# Fitting a nanobody to a helix of a bacterial methyltransferase-family protein

The target is a bacterial protein containing a methylated-DNA-[protein]-cysteine S-methyltransferase DNA binding domain. The site is a helix and its neighbouring loops, and the binder is a 120-residue nanobody.

Target sequence: MNKFTERTIKIILSIPAGKIMTYGQIARLAGNPRAARQVVRILHAISHIHHLPWHRVVNAKGEIAIKDDESRFIQVALLKKEGVEFDGNGRILMEKYLNEPDEIDFREKGS

Starting nanobody: QLQLVESGGGLVQAGGSLRLSCTASGFTLEMGWFRQGPGKEREFVASISGIGGSTYYADSVKGRFTISRDNAKNTLYLQMNSLKSEDTAVYYCAAIRLISDPFLKPKIYWGKGTRVTVSS

Here is the predicted structure of the unmutated complex.
């Protein structure tokens, strides 16, 4: 598993319940601000293996970007269970729920 | 095991109205309606959250359909007004059960469906 993927997993696992992050935000913090689509691919490929809180990741507009209607239905339910509010257009109130970590420690154990 | 039982489907003329019901055998976190028209994939129609009652509608039904629920009866409703031939489909009740085990992946529970036919 490459370093970008490992960092992406760590960042996603760090999102608290009731908070969200965007694909672009995660890509930037993982070391490649242009790799938002790679974050999407990582989530799709390995969320079940690592039990990732994939539902806490949305696009920059605060919208659920998943095209599959059933997966959207699940994501909405999980976010509402955590107390995340949507506005009348189906967008998350980003100023209230966006998780903005100042710094994430990627130091590897084994030193 | 969550069970969902739909009722209220039938034949109705275009411009008419129909009310669907779905009774759940237990508490649900999110409930909604999906539909599958002839030769089409199953698509989202509307959803409503358990407590608080926030709703969301597909663009194709907004302003014509109203979703509601009665938590005391564990019953979900879909009021369908101004029906069009394009609304002809099997309508499925969908729900997500509250899961206390954090290691279980949530899944959608489905009813068997109720047929709605809108004639010209």
């Amino acid at each position: 598993m490459n370093k970008f993927t490992e960092r992406t997993i760590k960042i996603i696992l760090s999102i608290p319940a009731g908070k969200i992050m965007t694909y672009g935000q995660i890509a930037r913090l993982a070391g490649n601000p242009r790799a938002a689509r790679q974050v999407v691919r990582i989530l799709h490929a390995i969320s079940h293996i690592h039990h990732l809180p994939w539902h806490r990741v949305v696009n920059a507009k605060g919208e659920i970007a998943i095209k599959d209607d059933e997966s959207r239905f699940i994501q909405v339910a999980l976010l509402k269970k955590e107390g995340v509010e949507f506005d009348g257009n189906g967008r998350i109130l980003m100023e209230k729920y966006l998780n903005e970590p100042d710094e994430i420690d990627f130091r590897e154990k084994g030193s | 095991q969550l069970q969902l039982v739909e009722s209220g489907g039938g034949l109705v003329q275009a411009g008419g109205s129909l009310r669907l019901s779905c009774t759940a055998s237990g508490f649900t976190l999110e409930m909604g309606w999906f539909r599958q028209g002839p030769g089409k994939e199953r698509e989202f129609v509307a959803s409503i959250s358990g407590i608080g009652g926030s709703t969301y509608y597909a663009d194709s039904v907004k302003g014509r359909f109203t979703i509601s629920r009665d938590n005391a009866k564990n019953t979900l409703y879909l009021q369908m007004n101004s029906l069009k031939s394009e609304d002809t489909a099997v309508y499925y009740c969908a729900a997500i059960r509250l899961i206390s085990d954090p290691f279980l992946k949530p899944k959608i529970y489905w009813g068997k469906g109720t047929r709605v036919t809108v004639s010209s």

The target helix has an acidic end (D69, E70), a hydrophobic middle (F73, I74, V76, A77, L78) and a basic end (K80, K81). Numbering runs sequentially along each chain and follows no antibody scheme. Every structure and binding effect here is computed, and none is measured. Each trial mutates the nanobody, starting from the best design so far.

## The face over target F73 and I74

Trial 1 makes L98V and I108T. Binder L98 rests against target K81, while I108 spans target E70, F73 and I74. Predicted affinity decreases. V98 has no lasting contact, and T108 hydrogen-bonds to target E70 and keeps F73 but loses I74. The salt bridge from binder R42 to target E70 also goes. The new hydrogen bond probably cannot repay these losses.

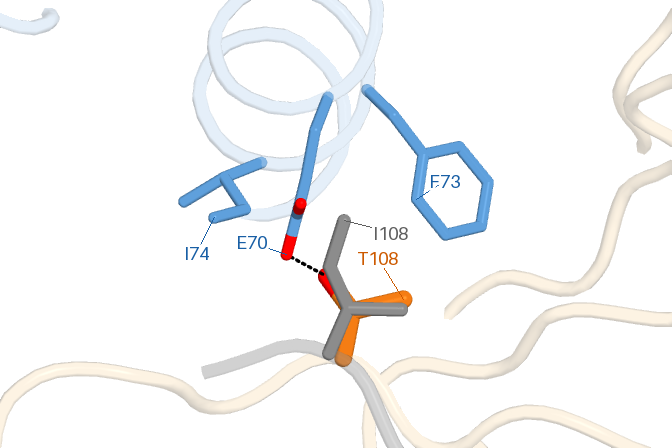
I108T is shown with the old side chain in gray, the new one in orange, and target E70, F73 and I74 in blue. Throughout, dashed lines are the polar contacts of just the one model drawn; the text counts only contacts that most of the models share.

Trial 2 pairs G32R, at a glycine that grazes target F73, with I108D, at the isoleucine covering target E70, F73 and I74. The pair is predicted to diminish binding sharply, and the nanobody can no longer be placed reliably. Both mutations bring charge to a hydrophobic patch, and the aspartate may also repel target E70.

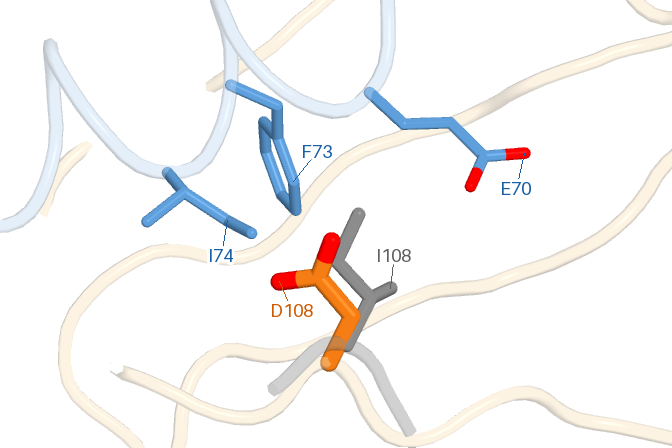
I108D is laid onto the earlier design's pose, beside target E70, F73 and I74.

Trial 3 tries M31I and F103I. Binder M31 only brushes target F73, and F103 has no regular partner. Predicted affinity increases, and both mutations are carried forward. I31 still just brushes target F73, and I103 lightly touches target H51. Elsewhere, binder F44 gains target F73, and target K80 gains a backbone hydrogen bond with binder S54 while losing binder S49. The benefit may be indirect, since the mutated residues' own contacts hardly explain it.

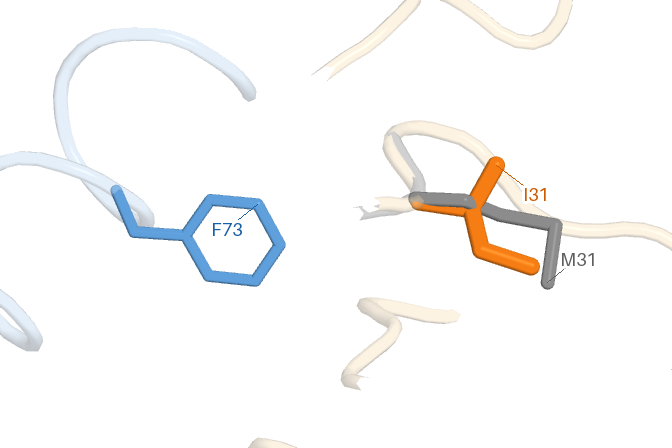
M31I is shown next to target F73.

Trial 4 introduces S47L and L98F. The small S47 sits against target F73, and L98 now only skims target K81. Predicted affinity decreases steeply, with no dependable pose. There may be too little room for leucine beside target F73, though the phenylalanine could also be responsible.

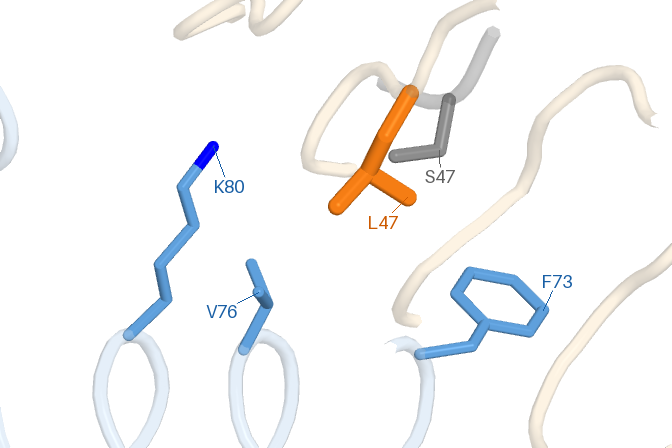
S47L is shown with target F73, V76 and K80.

Trial 5 makes I96L and I108V. Both isoleucines lie on target F73 and I74, and I108 also meets target E70. These mutations are predicted to diminish binding. The new side chains keep the same partners, but binder I99 loses its backbone hydrogen bond to target K81. A subtle change in packing may be shifting the loop that carries them.

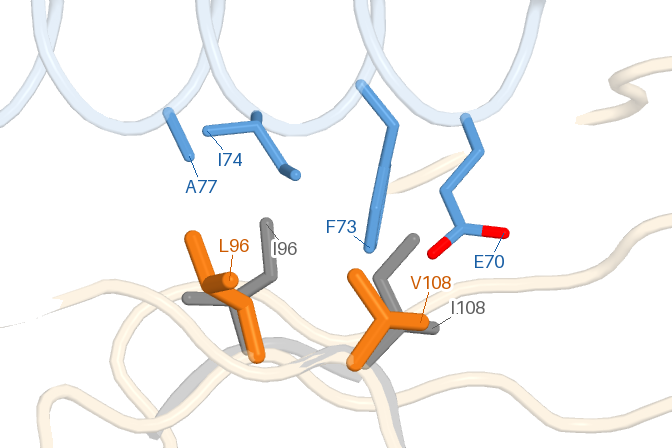
I108V and I96L are shown with target E70, F73, I74 and A77.

Trial 6 combines I96L with P106Y. Binder I96 contacts target F73 and I74, and P106 contacts target I74 and L78. The combination is predicted to boost binding greatly and becomes the best design so far. L96 keeps both partners, while Y106 holds only target I74. Binder K62 reaches target N89, binder E43 comes near the like-charged target D69, and hydrogen bonds from binder S54 and I99 to the target lysines drop out. Replacing proline may let the loop settle differently, but neither mutation is tested alone.

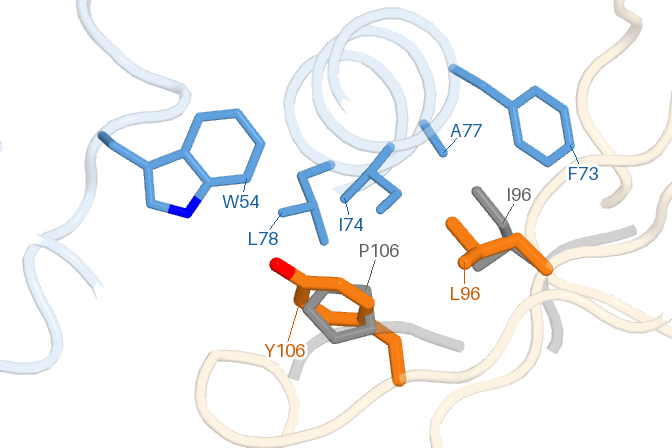
I96L and P106Y are shown among target W54, F73, I74, A77 and L78.

Trial 7 applies Y106F and I108V to this new design, where Y106 touches target I74 and I108 covers target E70, F73 and I74. A large decrease in predicted affinity follows, and the binding mode becomes uncertain. Only a hydroxyl and a methyl group are removed, so perhaps trimming two neighbours together loosens the packing around target I74.

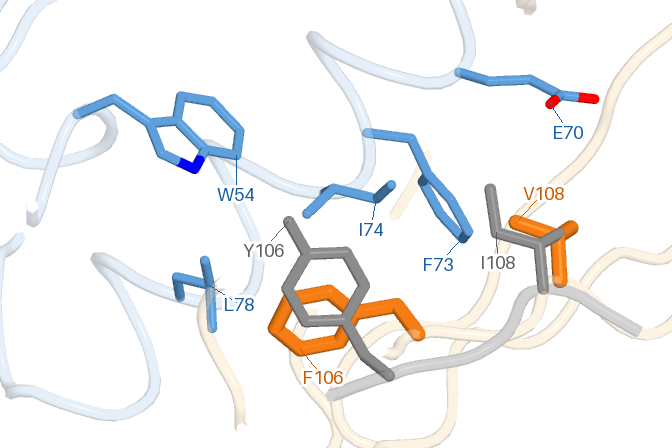
I108V and Y106F are shown with target W54, E70, F73, I74 and L78.

## The flank around target K80 and K81

Trial 8 makes L29E and S47D. Binder L29 lies against target A77 and K81, and S47 against target F73. The two acids are predicted to diminish binding strongly. D47 keeps target F73 and forms a salt bridge with K80, but E29 scarcely reaches target K81. Binder Y56 loses target R72 and F86, and binder K62 loses its hydrogen bond to the target N89 backbone. Lost packing and a partly buried carboxylate probably outweigh the charge pairing.

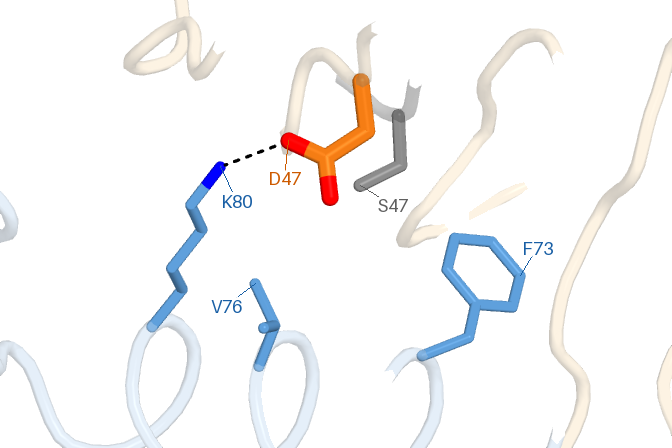
S47D is shown beside target F73, V76 and K80.

Trial 9 tests S49N with Y106F. Binder S49 is at the fringe of target K80, and Y106 leans on target I74. Predicted affinity decreases. N49 stays as marginal as the serine, while F106 exchanges target I74 for L78. Together with trial 7, this suggests that the tyrosine hydroxyl helps position the ring, although both trials include a second mutation.

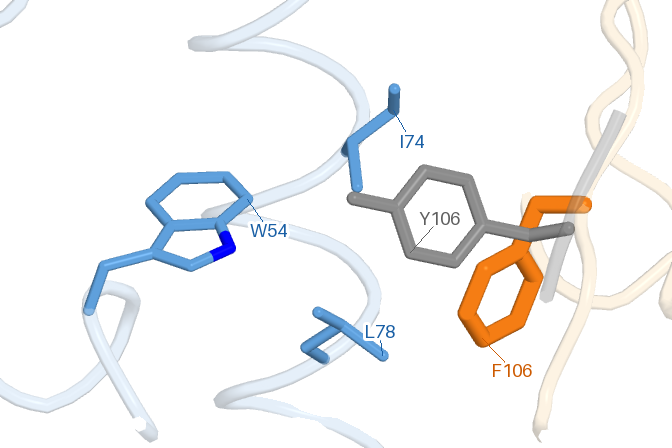
Y106F is shown with target W54, I74 and L78.

Trial 10 brings E30G and Y56F. Binder E30 lies along target F73, A77 and K80, making a salt bridge with the lysine, and Y56 covers target R72, V76, F86 and G90. The change is predicted to diminish binding. G30 loses the bridge and most of the packing, and F56 retains only target V76 and F86. New contacts from binder S49, I51 and S54 to the target lysines apparently fall short of compensating.

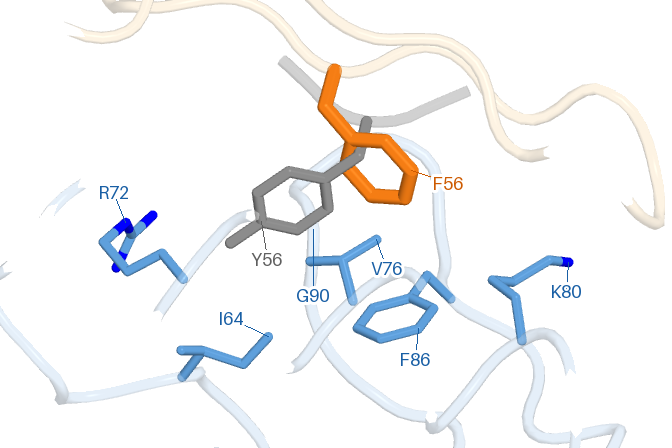
Y56F is shown among target I64, R72, V76, K80, F86 and G90.

Trial 11 joins the reversion I31M to I48D. The isoleucines make only glancing contact, I31 with target F73 and I48 with target K80. Predicted affinity decreases markedly. M31 remains peripheral, D48 finds no stable partner, and packing is lost between binder E30 and target K80 and between binder Y56 and target F86. Position 48 usually faces into a nanobody's core, so a charge there may distort the binding face.

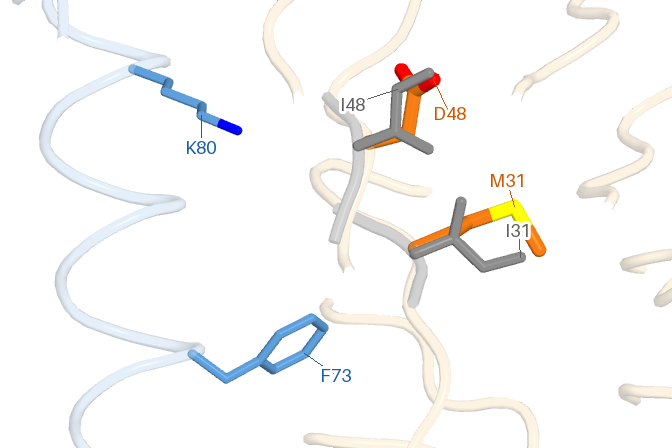
I31M and I48D are shown with target F73 and K80.

Trial 12 makes S49Q and I108V. Binder S49 just reaches target K80, and I108 sits on target E70, F73 and I74. Here predicted affinity decreases. Q49 now rests against target K80 and V108 keeps the isoleucine's partners, so the contacts offer no clear explanation.

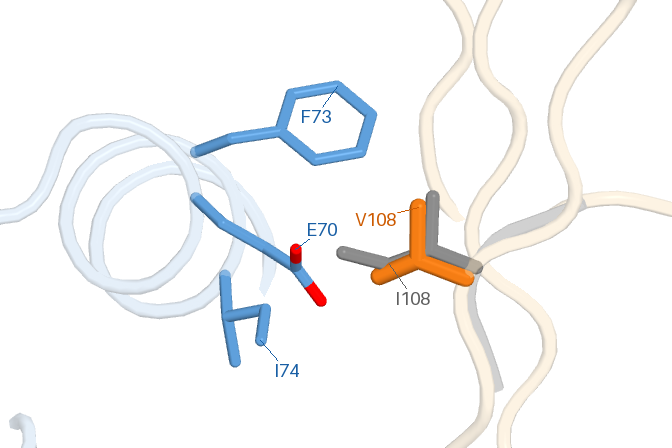
I108V is shown against target E70, F73 and I74.

Trial 13 pairs I31A with S49I, at residues that lightly touch target F73 and K80 respectively. This is predicted to diminish binding substantially. A31 still grazes target F73, and I49 settles on target A77 and K80. However, binder L29 loses target A77 and K81, and binder E30 loses target F73. Added bulk at 49 or lost support at 31 could be displacing those two residues.

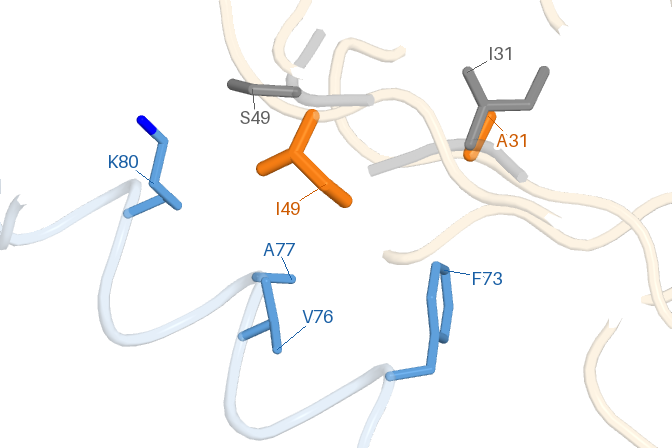
S49I and I31A are shown with target F73, V76, A77 and K80.

## The nanobody's long loop and the rim

Trial 14 combines P102N and I108V. Binder P102 has no persistent target contact, whereas I108 meets target E70, F73 and I74. Predicted affinity is essentially unchanged, and the best design so far stays. N102 remains free and V108 keeps only target I74, but binder I103 picks up target L78, K81 and E82. That new packing may offset losses around the valine.

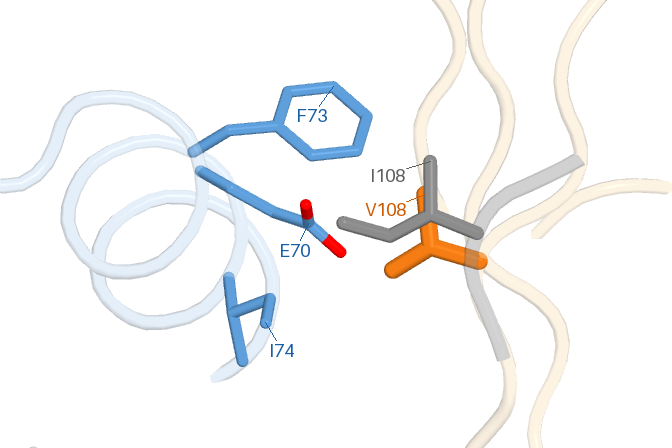
I108V is shown near target E70, F73 and I74.

Trial 15 makes L96A and P102W. The leucine presses on target F73 and I74, while the proline has no steady partner. The pair is predicted to diminish binding severely. A96 keeps target F73 but no longer reaches I74, and W102 adds no lasting contact. Alanine probably leaves a hollow, and tryptophan may also alter the loop's shape.

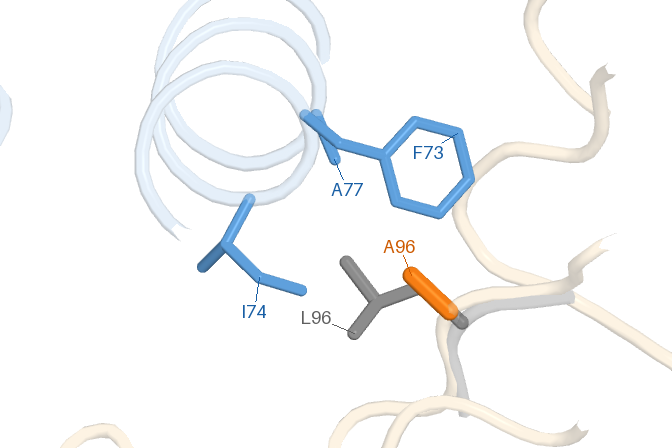
L96A is shown with target F73, I74 and A77.

Trial 16 tries S54Y and L104Q. Binder S54 lies against target K80 and shares a backbone hydrogen bond with it, while L104 does not consistently touch the target. Predicted affinity decreases greatly. Y54 preserves the serine's contacts and Q104 stays unengaged, but binder L29 loses target A77 and binder Y56 loses target R72. The local contacts do not explain so large a drop, though the ring may nudge its neighbours.

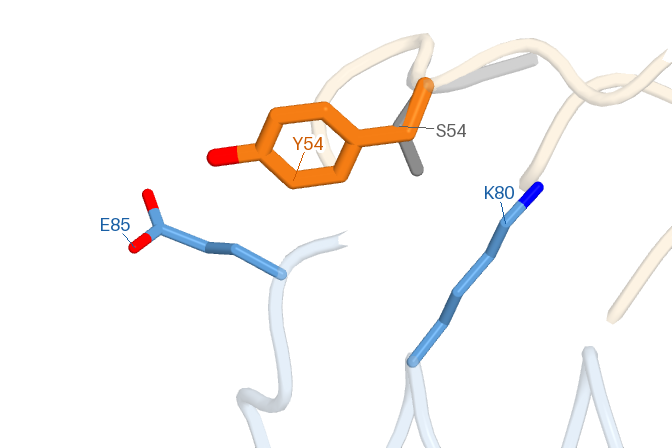
S54Y is shown beside target K80 and E85.

## The middle of the target helix and its basic end

Trial 17 introduces I31Y and A94W. Binder I31 skims target F73, and A94 sits directly against it. The mutations are predicted to diminish binding drastically, leaving no trustworthy pose. Large rings here probably crowd the space that target F73 occupies or disturb the nanobody's core.

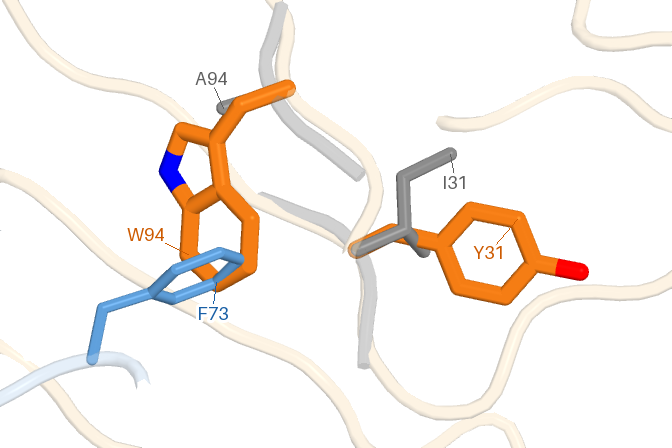
A94W and I31Y are laid onto the earlier design's pose, next to target F73.

Trial 18 makes A94M and L96D. Both original residues contact target F73, and L96 also contacts target I74. Predicted affinity decreases sharply, and no reliable complex emerges. Methionine may overfill the space, while aspartate would put a charge against hydrophobic side chains that cannot solvate it.

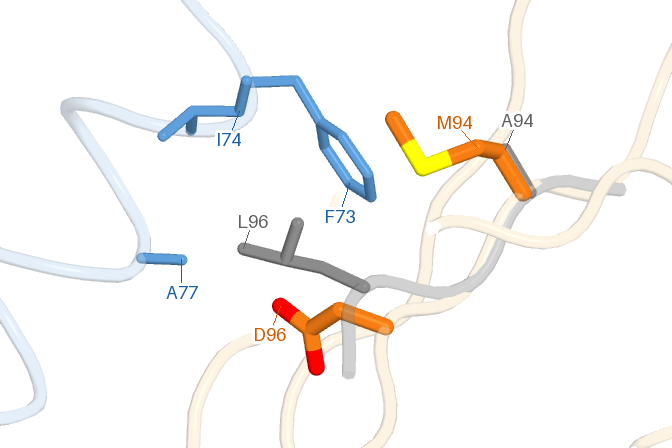
L96D and A94M are laid onto the earlier design's pose, with target F73, I74 and A77.

Trial 19 tests L29Y and S49Y. Binder L29 rests on target A77 and K81, and S49 faintly touches target K80. The tyrosines are predicted to diminish binding by a wide margin. Y29 loses target A77 and only grazes K81. Y49 lies against target K80, but binder E30 loses its packing on that lysine, suggesting that the ring competes with an existing contact.

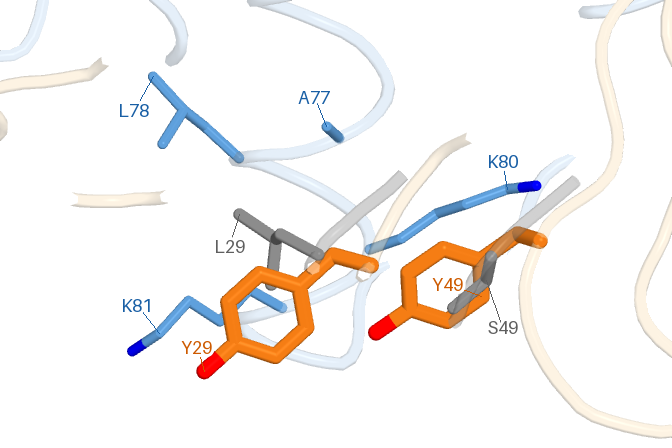
L29Y and S49Y are shown with target A77, L78, K80 and K81.

## The whole interface

The overall best design comes from trial 6. It carries M31I, I96L, F103I and P106Y, and its predicted affinity is far higher than the starting nanobody's, with a confidently modelled interface.

Final nanobody: QLQLVESGGGLVQAGGSLRLSCTASGFTLEIGWFRQGPGKEREFVASISGIGGSTYYADSVKGRFTISRDNAKNTLYLQMNSLKSEDTAVYYCAALRLISDPILKYKIYWGKGTRVTVSS

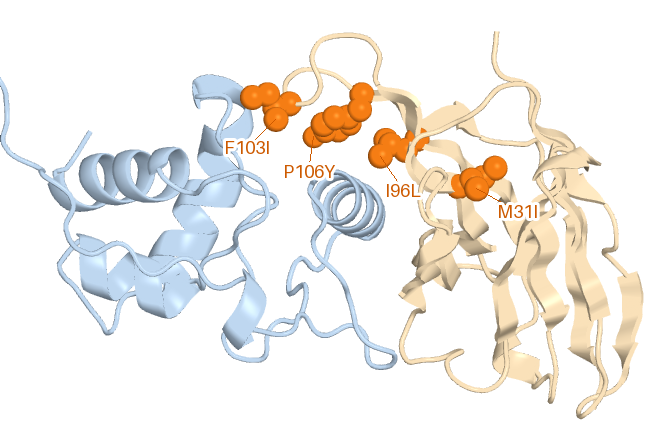
The final complex is shown with the target in pale blue, the binder in pale orange, and side chains that differ from the start as orange spheres.

The predictions favor a close hydrophobic fit around target F73 and I74. The binder supplies it with aromatic F34 and F44, aliphatic L96 and I108, and tyrosine at 106, while small residues at 47 and 94 appear to leave room for the target's ring. Valine at 108 at best breaks even.

Around this centre, the favored design matches each end of the helix, with binder R42 pairing with target E70 and binder E30 with target K80. Binder W110 also packs against target E70, and binder F44 and S54 make backbone hydrogen bonds with target D69 and K80 respectively. At the edges, the predictions favor binder leucines at 29 and 98 against target K81, a tyrosine at 56 across target R72, V76, F86 and G90, and a lysine at 62 beside target N89.

Because the mutations come in pairs, preferences at single positions remain inferences. On the binder, the predictions argue against new charges at 32, 47, 48, 96 and 108, added bulk at 47, 49, 54 and 94, and cutting back the side chains at 30 and 96. They favor preserving the existing packing over gaining a salt bridge or hydrogen bond at its expense.